# Fitting an antibody to a charged and aromatic surface of UmuC

A surface that mixes acidic side chains with tyrosines and greasy patches poses two problems at once: charges stripped of water need new partners, and nonpolar groups need a close fit. The target here, UmuC, a subunit of DNA polymerase V from Pseudomonadota, offers such a surface to an antibody Fv. All structures and binding outcomes below are computed predictions, not laboratory measurements.

Target: MLALADVNSFYTSCEKVFRPDLRNKPVVVLSNNDGCVIARSPEAKRLGIKMGVPWFQLKSVKFPEPVIAFSSNYALYASMSNRVMVHLEALAPHVEQYSIDEMFLDVRGIDNCIDFEDFGRQLREHVRSGTGLTIGVGMGPTKTLAKSAQWPPKCGHNLAAYWR

Starting antibody: VH: QVQLQQSGAELMKPGASVKISCKSTGYRFTKYSREWIKQRPGHGLEWIGEIDLYLDKINYNEKFKGKATFTADTSSNTAYMQLSSLTFEDSAVYYCARGGFPDFGGAINYWGQGTSVTVSS VL: DIVMTQSPSSLSASLGGRVTITCKASQDIKKNLGWYQHRPGKGPRLLIHYGSMLRPGIPSRFSGGGSGRDYSFNISNLEPEDIATYYCLQSFKGRTFGGGTKLEIK

Predicted complex (target, then binder):
């Protein structure tokens, strides 16, 4: 049994973790070199903000509420990614990091495959309580099935939430 | 496993065009960029450019504008680089690699095996 | 365009020894610099990202540092598998490789 863990809206979630005043606010993260949007919170997506758009163009747009922009803070993102790794490694014997926000878990040693939905919820809660970040979890007997988000509707429901 | 599998070696004549493929498996193809890198014999690595499906952008190193053209087919998870008007200086090993901002601040973490292109008359 | 000047172009060192490789950027690249290993017959491999951050699974005898325009890369306790060419790569504005450093072990 393999699991894919993926951090929801990673860069913007990292910027919000220590800013409870921004919890429900539209946030974007900008590239350090050209000031283009490289991450959007769900609120910013709903405002129609496109990936790759230069920030100076957005400053002139009349949005229903202020959009908060951060320059990329890679040191923060790398630190938070490592904390997610630590919490995943506490529950799984082997974790392979594929990107700053994607990890595969080898969950051999779980003897009852019926419990994999409960294990996925446990992973999400453990990461959320330890980091303040929310992950989506996909599970399957191969990396391809876990990654494709073709898990049963309940697990696929969680996958759909973060694969958007 | 994340894998990038490149097409095989090419023997080409000056003035021709060649198209190198780079098939991706083990990750979400559209979340990342494909980077293209050139290495001539006895020379170092040289960045050609990238096709970034996550940001919907294509960036070329100025030196390779007009020489290289990037495309991608999301149905087959395959990126392509076409090299036009081949010369002896285009004889090199060409790498594709996965990059982009979701990958460690844009680091190039996974590399293909390389494709040798030899241009001779 | 950002120019990367990598030094030295080649090194020869003993097993168990230590080497240092440097890269200087033509402008501030704000730590957007990675170090790559290219062994004969293999594709390049990322060792260090963001100037100093070691990739998971890379031995701690590899290290990097620096900021602004000036970056360094160190290998301690040299092993036979460290025979390779090493490159820095800036990714602040476009991407530019350093000229490379060929490491040989006596």
């Amino acid at each position: 049994m393999l699991a894919l863990a993926d951090v929801n809206s990673f860069y913007t979630s990292c910027e919000k973790v220590f800013r409870p005043d921004l919890r429900n606010k539209p946030v974007v993260v900008l590239s350090n070199n050209d000031g283009c949007v490289i991450a959007r919170s769900p609120e910013a997506k709903r405002l129609g903000i496109k990936m790759g758009v230069p920030w100076f163009q957005l400053k002139s747009v009349k949005f229903p509420e202020p959009v908060i922009a951060f320059s990329s803070n890679y040191a923060l993102y790398a630190s938070m990614s490592n904390r997610v790794m630590v919490h995943l490694e506490a529950l799984a014997p082997h974790v392979e990091q594929y990107s700053i926000d994607e990890m595969f878990l080898d969950v051999r040693g779980i003897d009852n495959c019926i419990d994999f939905e409960d294990f996925g919820r446990q992973l999400r809660e453990h990461v959320r309580s330890g980091t303040g970040l929310t992950i989506g979890v996909g599970m399957g007997p191969t990396k391809t099935l876990a990654k494709s988000a073709q898990w049963p509707p309940k697990c696929g429901h969680n996958l759909a939430a973060y694969w958007r | 496993q994340v894998q990038l599998q490149q097409s095989g070696a090419e023997l080409m004549k000056p003035g021709a065009s060649v198209k190198i493929s780079c098939k991706s498996t083990g990750y979400r193809f559209t979340k990342y960029s494909r980077e293209w890198i050139k290495q001539r014999p006895g020379h170092g690595l040289e960045w050609i450019g990238e096709i970034d499906l996550y940001l919907d952008k294509i960036n070329y190193n100025e030196k390779f504008k007009g020489k290289a053209t990037f495309t991608a087919d999301t149905s087959s998870n395959t990126a392509y680089m076409q090299l036009s008007s081949l010369t002896f200086e285009d004889s090199a090993v060409y790498y594709c690699a996965r990059g982009g901002f979701p990958d460690f601040g844009g680091a190039i973490n996974y590399w293909g095996q390389g494709t040798s292109v030899t241009v001779s008359s | 365009d950002i120019v990367m000047t990598q030094s030295p172009s080649s090194l020869s060192a003993s097993l168990g020894g230590r080497v240092t490789i440097t890269c200087k950027a033509s402008q501030d690249i704000k730590k957007n610099l990675g170090w790559y290993q290219h062994r004969p017959g293999k594709g390049p491999r990322l060792l260090i990202h963001y100037g100093s951050m070691l990739r998971p699974g890379i031995p701690s005898r590899f290290s990097g540092g620096g900021s602004g325009r000036d970056y360094s890369f160190n290998i301690s306790n040299l092993e036979p598998e460290d025979i390779a060419t090493y490159y820095c790569l800036q990714s602040f504005k476009g991407r530019t490789f350093g000229g490379g450093t060929k490491l040989e072990i006596k």

Numbering is sequential along each chain, and antibody residues are marked heavy or light. Each design is built on and compared with the working design, the best so far.

Design 1. Heavy R28->K alters a CDR-H1 arginine that forms salt bridges with target D6 and E102 and lies against the like-charged target K147. The model suggests that this leaves affinity far lower than before. No reliable pose emerges. Lysine keeps the charge, so arginine's reach and broad guanidinium group probably matter for spanning two carboxylates.

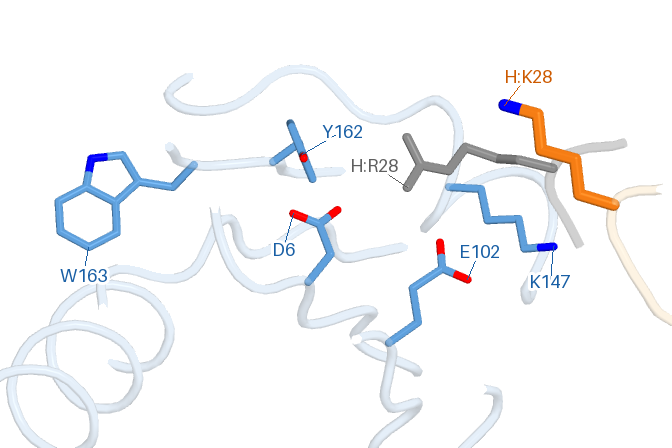
Heavy R28->K near target D6, E102 and K147, with the old side chain gray, the new one orange and target residues blue. The close-ups each come from a single predicted structure, whose polar contacts are dashed; only those that persist from model to model count as bonds in the text.

Design 2. In heavy Y27->P + heavy P102->R, the tyrosine only grazes target K147, while the CDR-H3 proline shares a backbone hydrogen bond with target I100. According to the prediction, this variant binds better, and it becomes the working design. Heavy P27 rests against target Y98, F104 and K147 and hydrogen-bonds to Y98 through its backbone. Heavy R102 forms a salt bridge with target D101, and heavy Y32 and R98 add contacts with target Y98. Either substitution could be responsible.

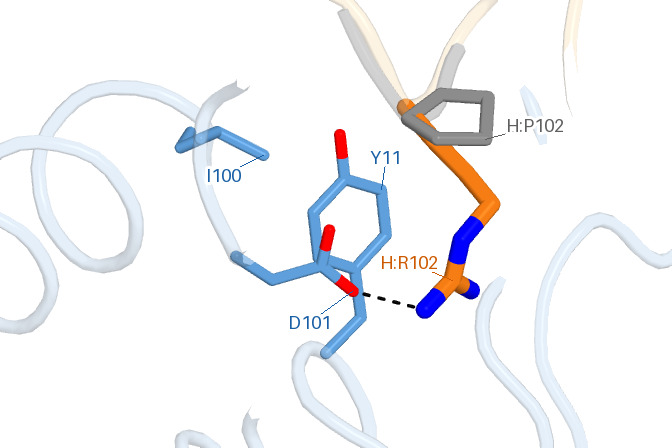
Heavy P102->R near target Y11, I100 and D101.

Design 3. Heavy F104->I replaces a CDR-H3 ring lying against target Q97 and S99. Upon this substitution, the modelled complex forms less readily. The isoleucine touches target A78 and I100 instead, suggesting that a branched side chain cannot cover the same surface as a flat ring.

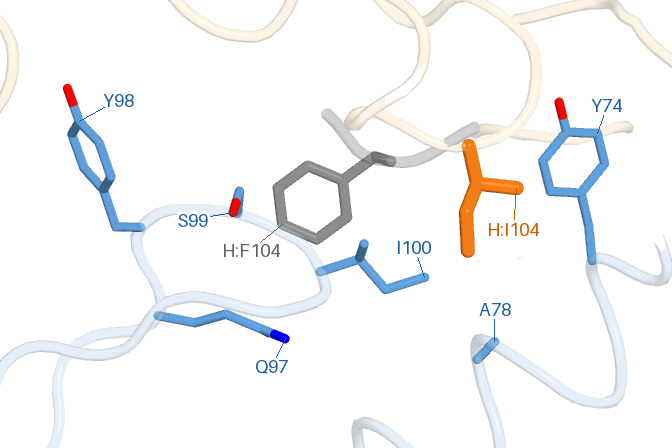
Heavy F104->I near target A78, Q97, S99 and I100.

Design 4. Heavy G26->L + heavy Y32->V changes a glycine that brushes target Y98 and a tyrosine that lies against target Y98 and S99, hydrogen-bonding to S99 and E102. The predicted affinity comes out far behind the working design's. The antibody has no dependable placement. Valine cannot supply those hydrogen bonds, though added bulk at heavy 26 may also hurt.

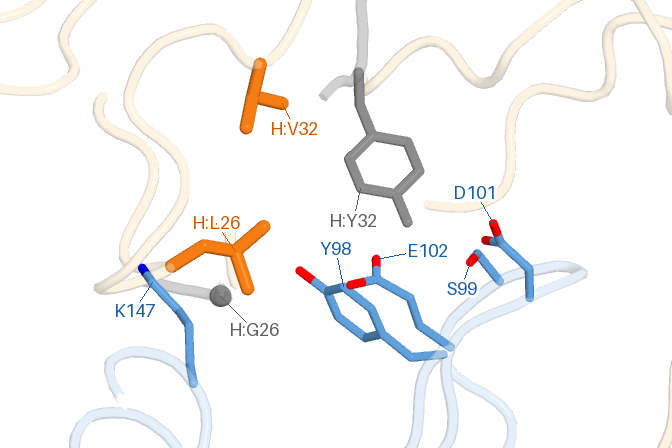
Heavy G26->L + heavy Y32->V overlaid on the earlier pose, near target Y98, S99 and E102.

Design 5. Heavy L55->I + heavy R98->I involves a CDR-H2 leucine against target I38 and M51 and a CDR-H3 arginine hydrogen-bonded to target Y98. Adding the pair should make binding much weaker, by the model's estimate. Heavy I55 keeps both neighbors, but heavy I98 makes no lasting contact, and heavy P27 and F101 lose backbone hydrogen bonds. Removing the arginine is the likelier cause, although it is not tested alone.

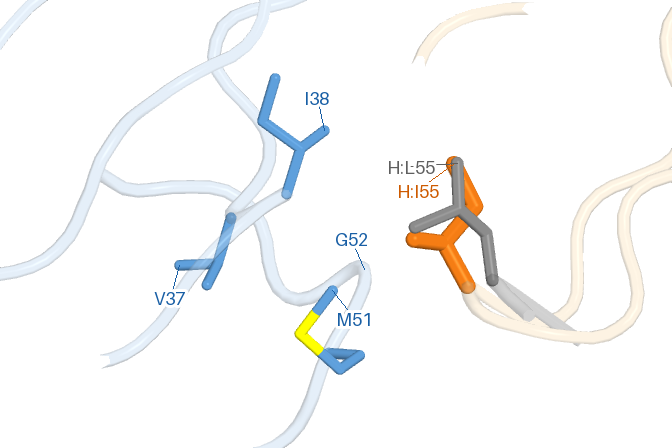
Heavy L55->I near target I38, M51 and G52.

Design 6. Heavy Y54->S shortens a CDR-H2 side chain that leans on target M51. The computed call is much worse, and the model settles on no clear pose. Serine is probably too short to cover the methionine.

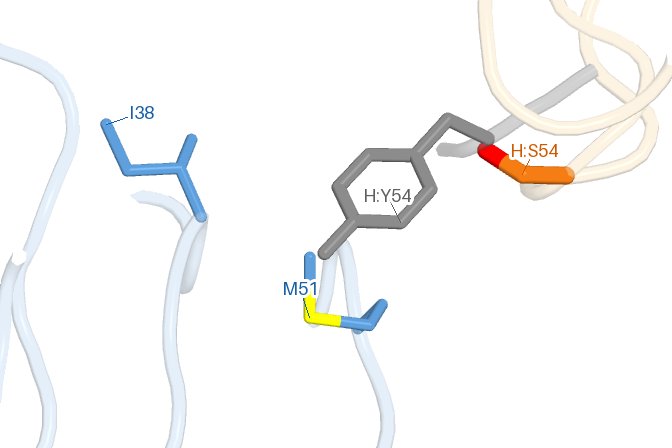
Heavy Y54->S overlaid on the earlier pose, near target I38 and M51.

Design 7. In heavy Y110->N + light F92->W, the tyrosine skims target Q97 and Y98, while the CDR-L3 phenylalanine touches target N32 and bonds to N33 through its backbone. The model suggests that affinity stays about where it was, so the working design stands. Heavy N110 has no stable contact, and light W92 preserves both interactions. The larger ring seems to be tolerated.

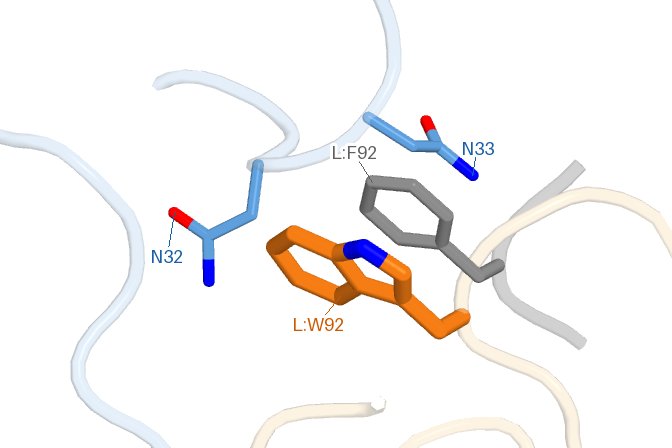
Light F92->W near target N32 and N33.

Design 8. Heavy R102->G + light Y50->Q removes the arginine paired with target D101 and a CDR-L2 ring against target Y74. The variant is predicted to bind better and becomes the working design. Heavy G102 makes only glancing contacts, light Q50 still meets target Y74, and light M53 leaves target A78. These contacts do not explain the gain, but the salt bridge is apparently dispensable.

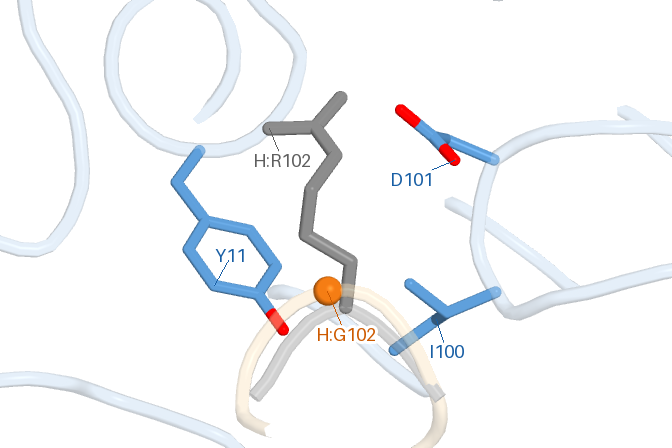
Heavy R102->G near target Y11, I100 and D101.

Design 9. Heavy P27->V + heavy F104->N changes the proline against target Y98, F104 and K147 and the ring covering target Q97, S99 and I100. With both substitutions, the modelled complex forms far less readily. No trustworthy pose remains. Losing the ring plausibly contributes, as in design 3, but the valine's share is unknown.

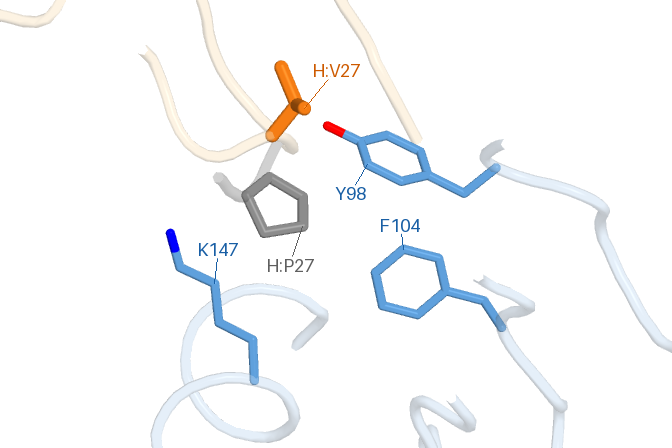
Heavy P27->V overlaid on the earlier pose, near target Y98, F104 and K147.

Design 10. Heavy P27->V + heavy R28->H replaces the same proline and the arginine bridging target D6 and E102. Computed affinity comes out far behind that of the working design, again without a reliable pose. Histidine is shorter and mostly neutral, so it probably cannot hold both acids, though the valine may share the blame.

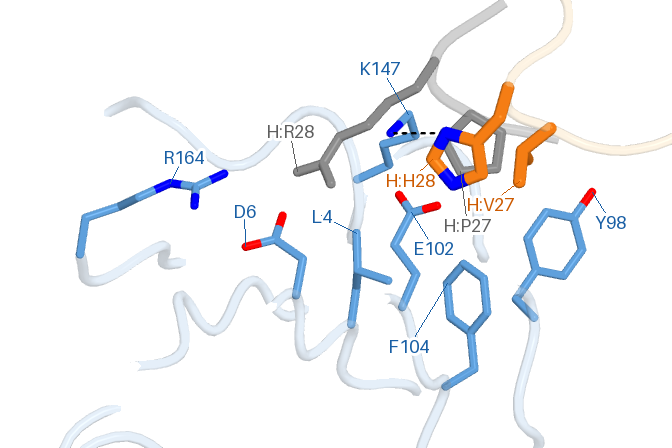
Heavy P27->V + heavy R28->H near target D6, Y98, E102, F104 and K147.

Design 11. Heavy G105->P alters a CDR-H3 glycine in faint contact with target Y74. The proline is expected to make binding much weaker. It rests on target Y74 and I100, and a few contacts appear elsewhere, but heavy F101 loses its backbone bond to target Y11 and its contact with S31. A rigid residue may distort the loop at a cost that extra packing cannot repay.

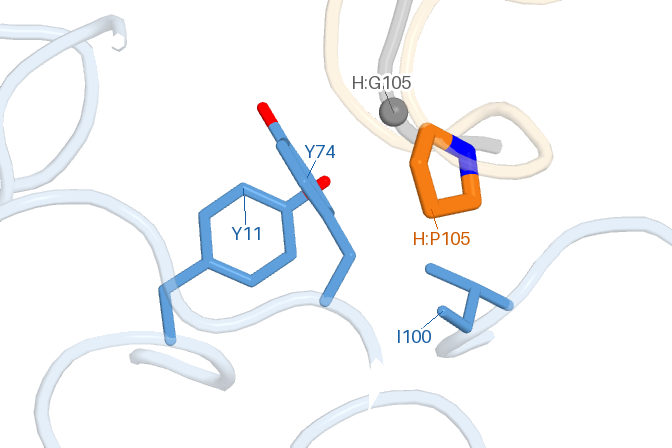
Heavy G105->P near target Y11, Y74 and I100.

Design 12. In heavy Y54->R + heavy F101->H, the tyrosine covers target M51, while the phenylalanine touches target S31 and I38 and bonds to Y11 through its backbone. The predicted call is better, and both substitutions enter the working design. Heavy R54 still lies on target M51, heavy H101 keeps target Y11 and I38, and heavy R28 gains a hydrogen bond to target Q150. Arginine's long stem may supply the coverage that serine lacks, but neither substitution can be credited alone.

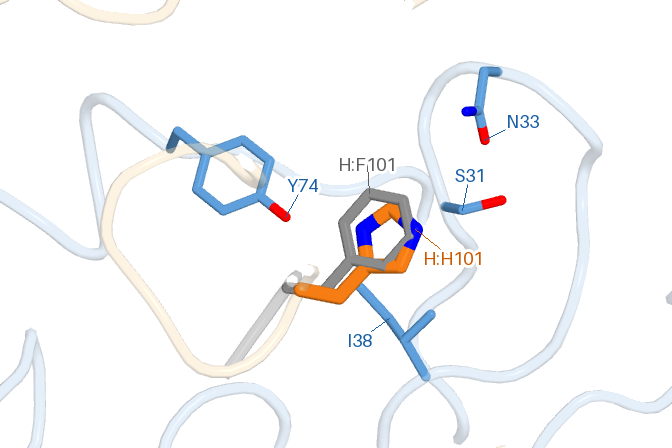
Heavy F101->H near target S31, N33, I38 and Y74.

Design 13. Heavy L55->T + light P56->L changes the leucine against target I38, M51 and G52 and a CDR-L2 proline touching target Q97. The model puts affinity far lower than before and finds no convincing pose. The smaller, polar threonine may suit that greasy patch poorly, or the light loop may need its proline.

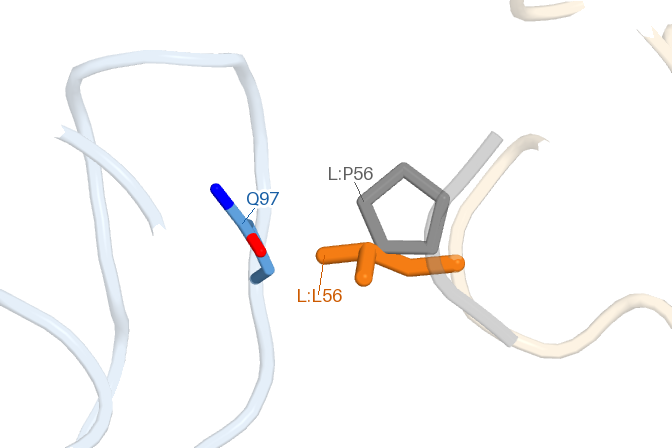
Light P56->L overlaid on the earlier pose, near target Q97.

Design 14. Heavy R34->Y replaces a CDR-H1 residue with no persistent target contact. According to the prediction, the variant binds better, making it the working design. The tyrosine also stays clear of the target, yet heavy R54 and K57 now hydrogen-bond to the backbones of target I38 and G52, respectively, and light Q50 to target N32. Heavy K57 gives up its salt bridge with target D34. The effect is presumably indirect, through the seating of the loops.

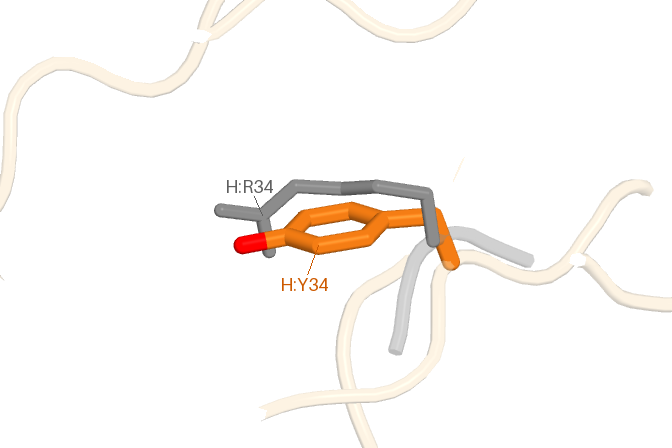
Heavy R34->Y, with no target residue close enough to be drawn.

Design 15. Heavy P27->E puts an acid where proline meets target Y98, F104 and K147. Upon this substitution, the complex is predicted to form less readily. The glutamate gains a salt bridge with target K147 and a hydrogen bond to T144, but loses target F104. Among other shifts, heavy Y32 drops its bond to target S99. The new polar pairs may not make up for the proline's compact fit.

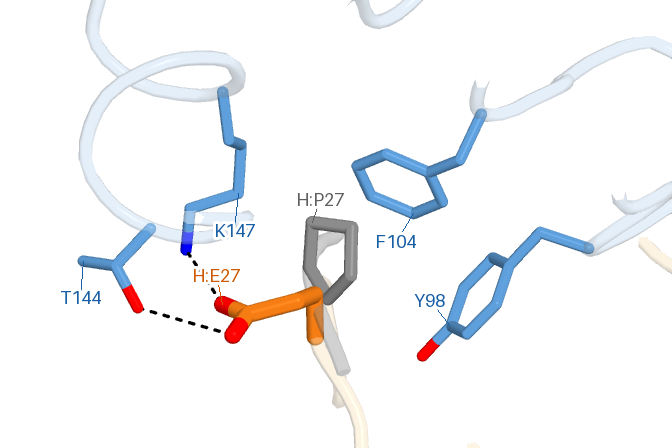
Heavy P27->E near target Y98, F104, T144 and K147.

Design 16. Heavy L55->R + light F92->V replaces the leucine on target I38, M51 and G52 and the phenylalanine that touches and bonds to target N33. Predicted affinity falls far behind the working design's. The pose shifts, neither new residue holds a contact, and heavy Y32, heavy K57 and light Q50 lose hydrogen bonds. A charge on the greasy patch and the missing ring are both plausible causes.

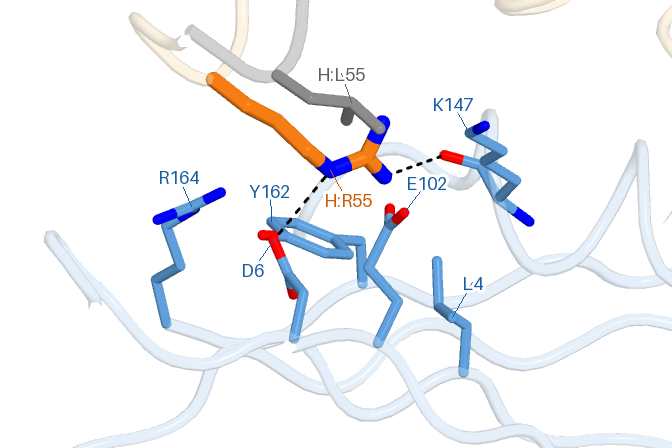
Heavy L55->R, with the old binder overlaid on the new pose, near target D6, E102 and K147.

Design 17. In heavy G26->I + light S91->T, the glycine grazes target Y98 and the CDR-L3 serine bonds to target N33 through its backbone. The pair should weaken binding, according to the model. Heavy I26 now presses on target Y98, but heavy P27 and Y110 lose their bonds to it, and light T91 loses target N33. Despite gains elsewhere, the added bulk may displace useful neighbors.

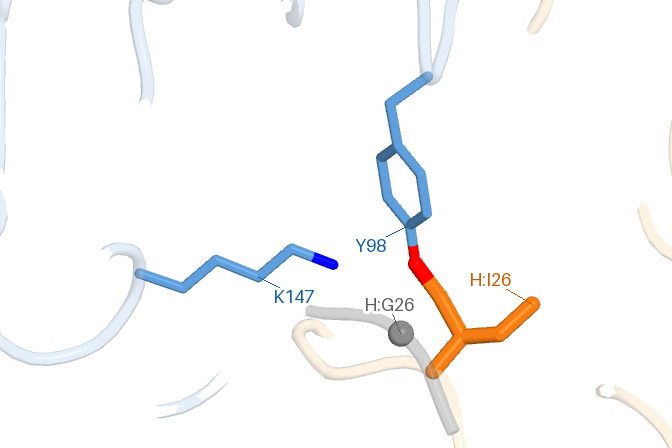
Heavy G26->I near target Y98 and K147.

The best overall is design 14, predicted to bind far better than the start, with a confidently modelled interface. It carries heavy Y27->P + R34->Y + Y54->R + F101->H + P102->G and light Y50->Q.

Final antibody: VH: QVQLQQSGAELMKPGASVKISCKSTGPRFTKYSYEWIKQRPGHGLEWIGEIDLRLDKINYNEKFKGKATFTADTSSNTAYMQLSSLTFEDSAVYYCARGGHGDFGGAINYWGQGTSVTVSS VL: DIVMTQSPSSLSASLGGRVTITCKASQDIKKNLGWYQHRPGKGPRLLIHQGSMLRPGIPSRFSGGGSGRDYSFNISNLEPEDIATYYCLQSFKGRTFGGGTKLEIK

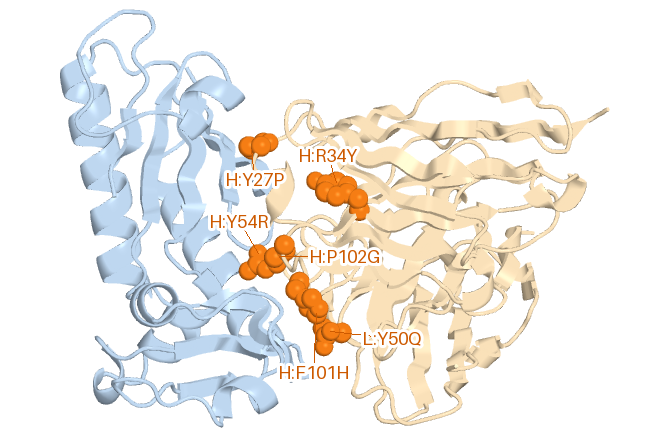
The final complex, with the target pale blue, the antibody pale orange and side chains that differ from the start as orange spheres.

The predictions favor an antibody that meets the target's acids, D6, D101 and E102, with arginine at heavy 28, alongside heavy K31 and Y32. Around target Q97 to I100, they favor compact proline at heavy 27, hydrogen-bonding arginine at heavy 98 and an aromatic ring at heavy 104. The target I38 and M51 patch appears to suit a long side chain at heavy 54 and leucine at heavy 55, while target N32 and N33 accept a ring at light 92. Several of these preferences rest on paired substitutions and remain tentative.

The predictions argue against shortening heavy 28 or 54, stiffening heavy G105 and, less certainly, enlarging heavy G26 or making heavy 55 polar. They do not reliably reward extra salt bridges, and they favor tyrosine at heavy 34 even though it stays clear of the target.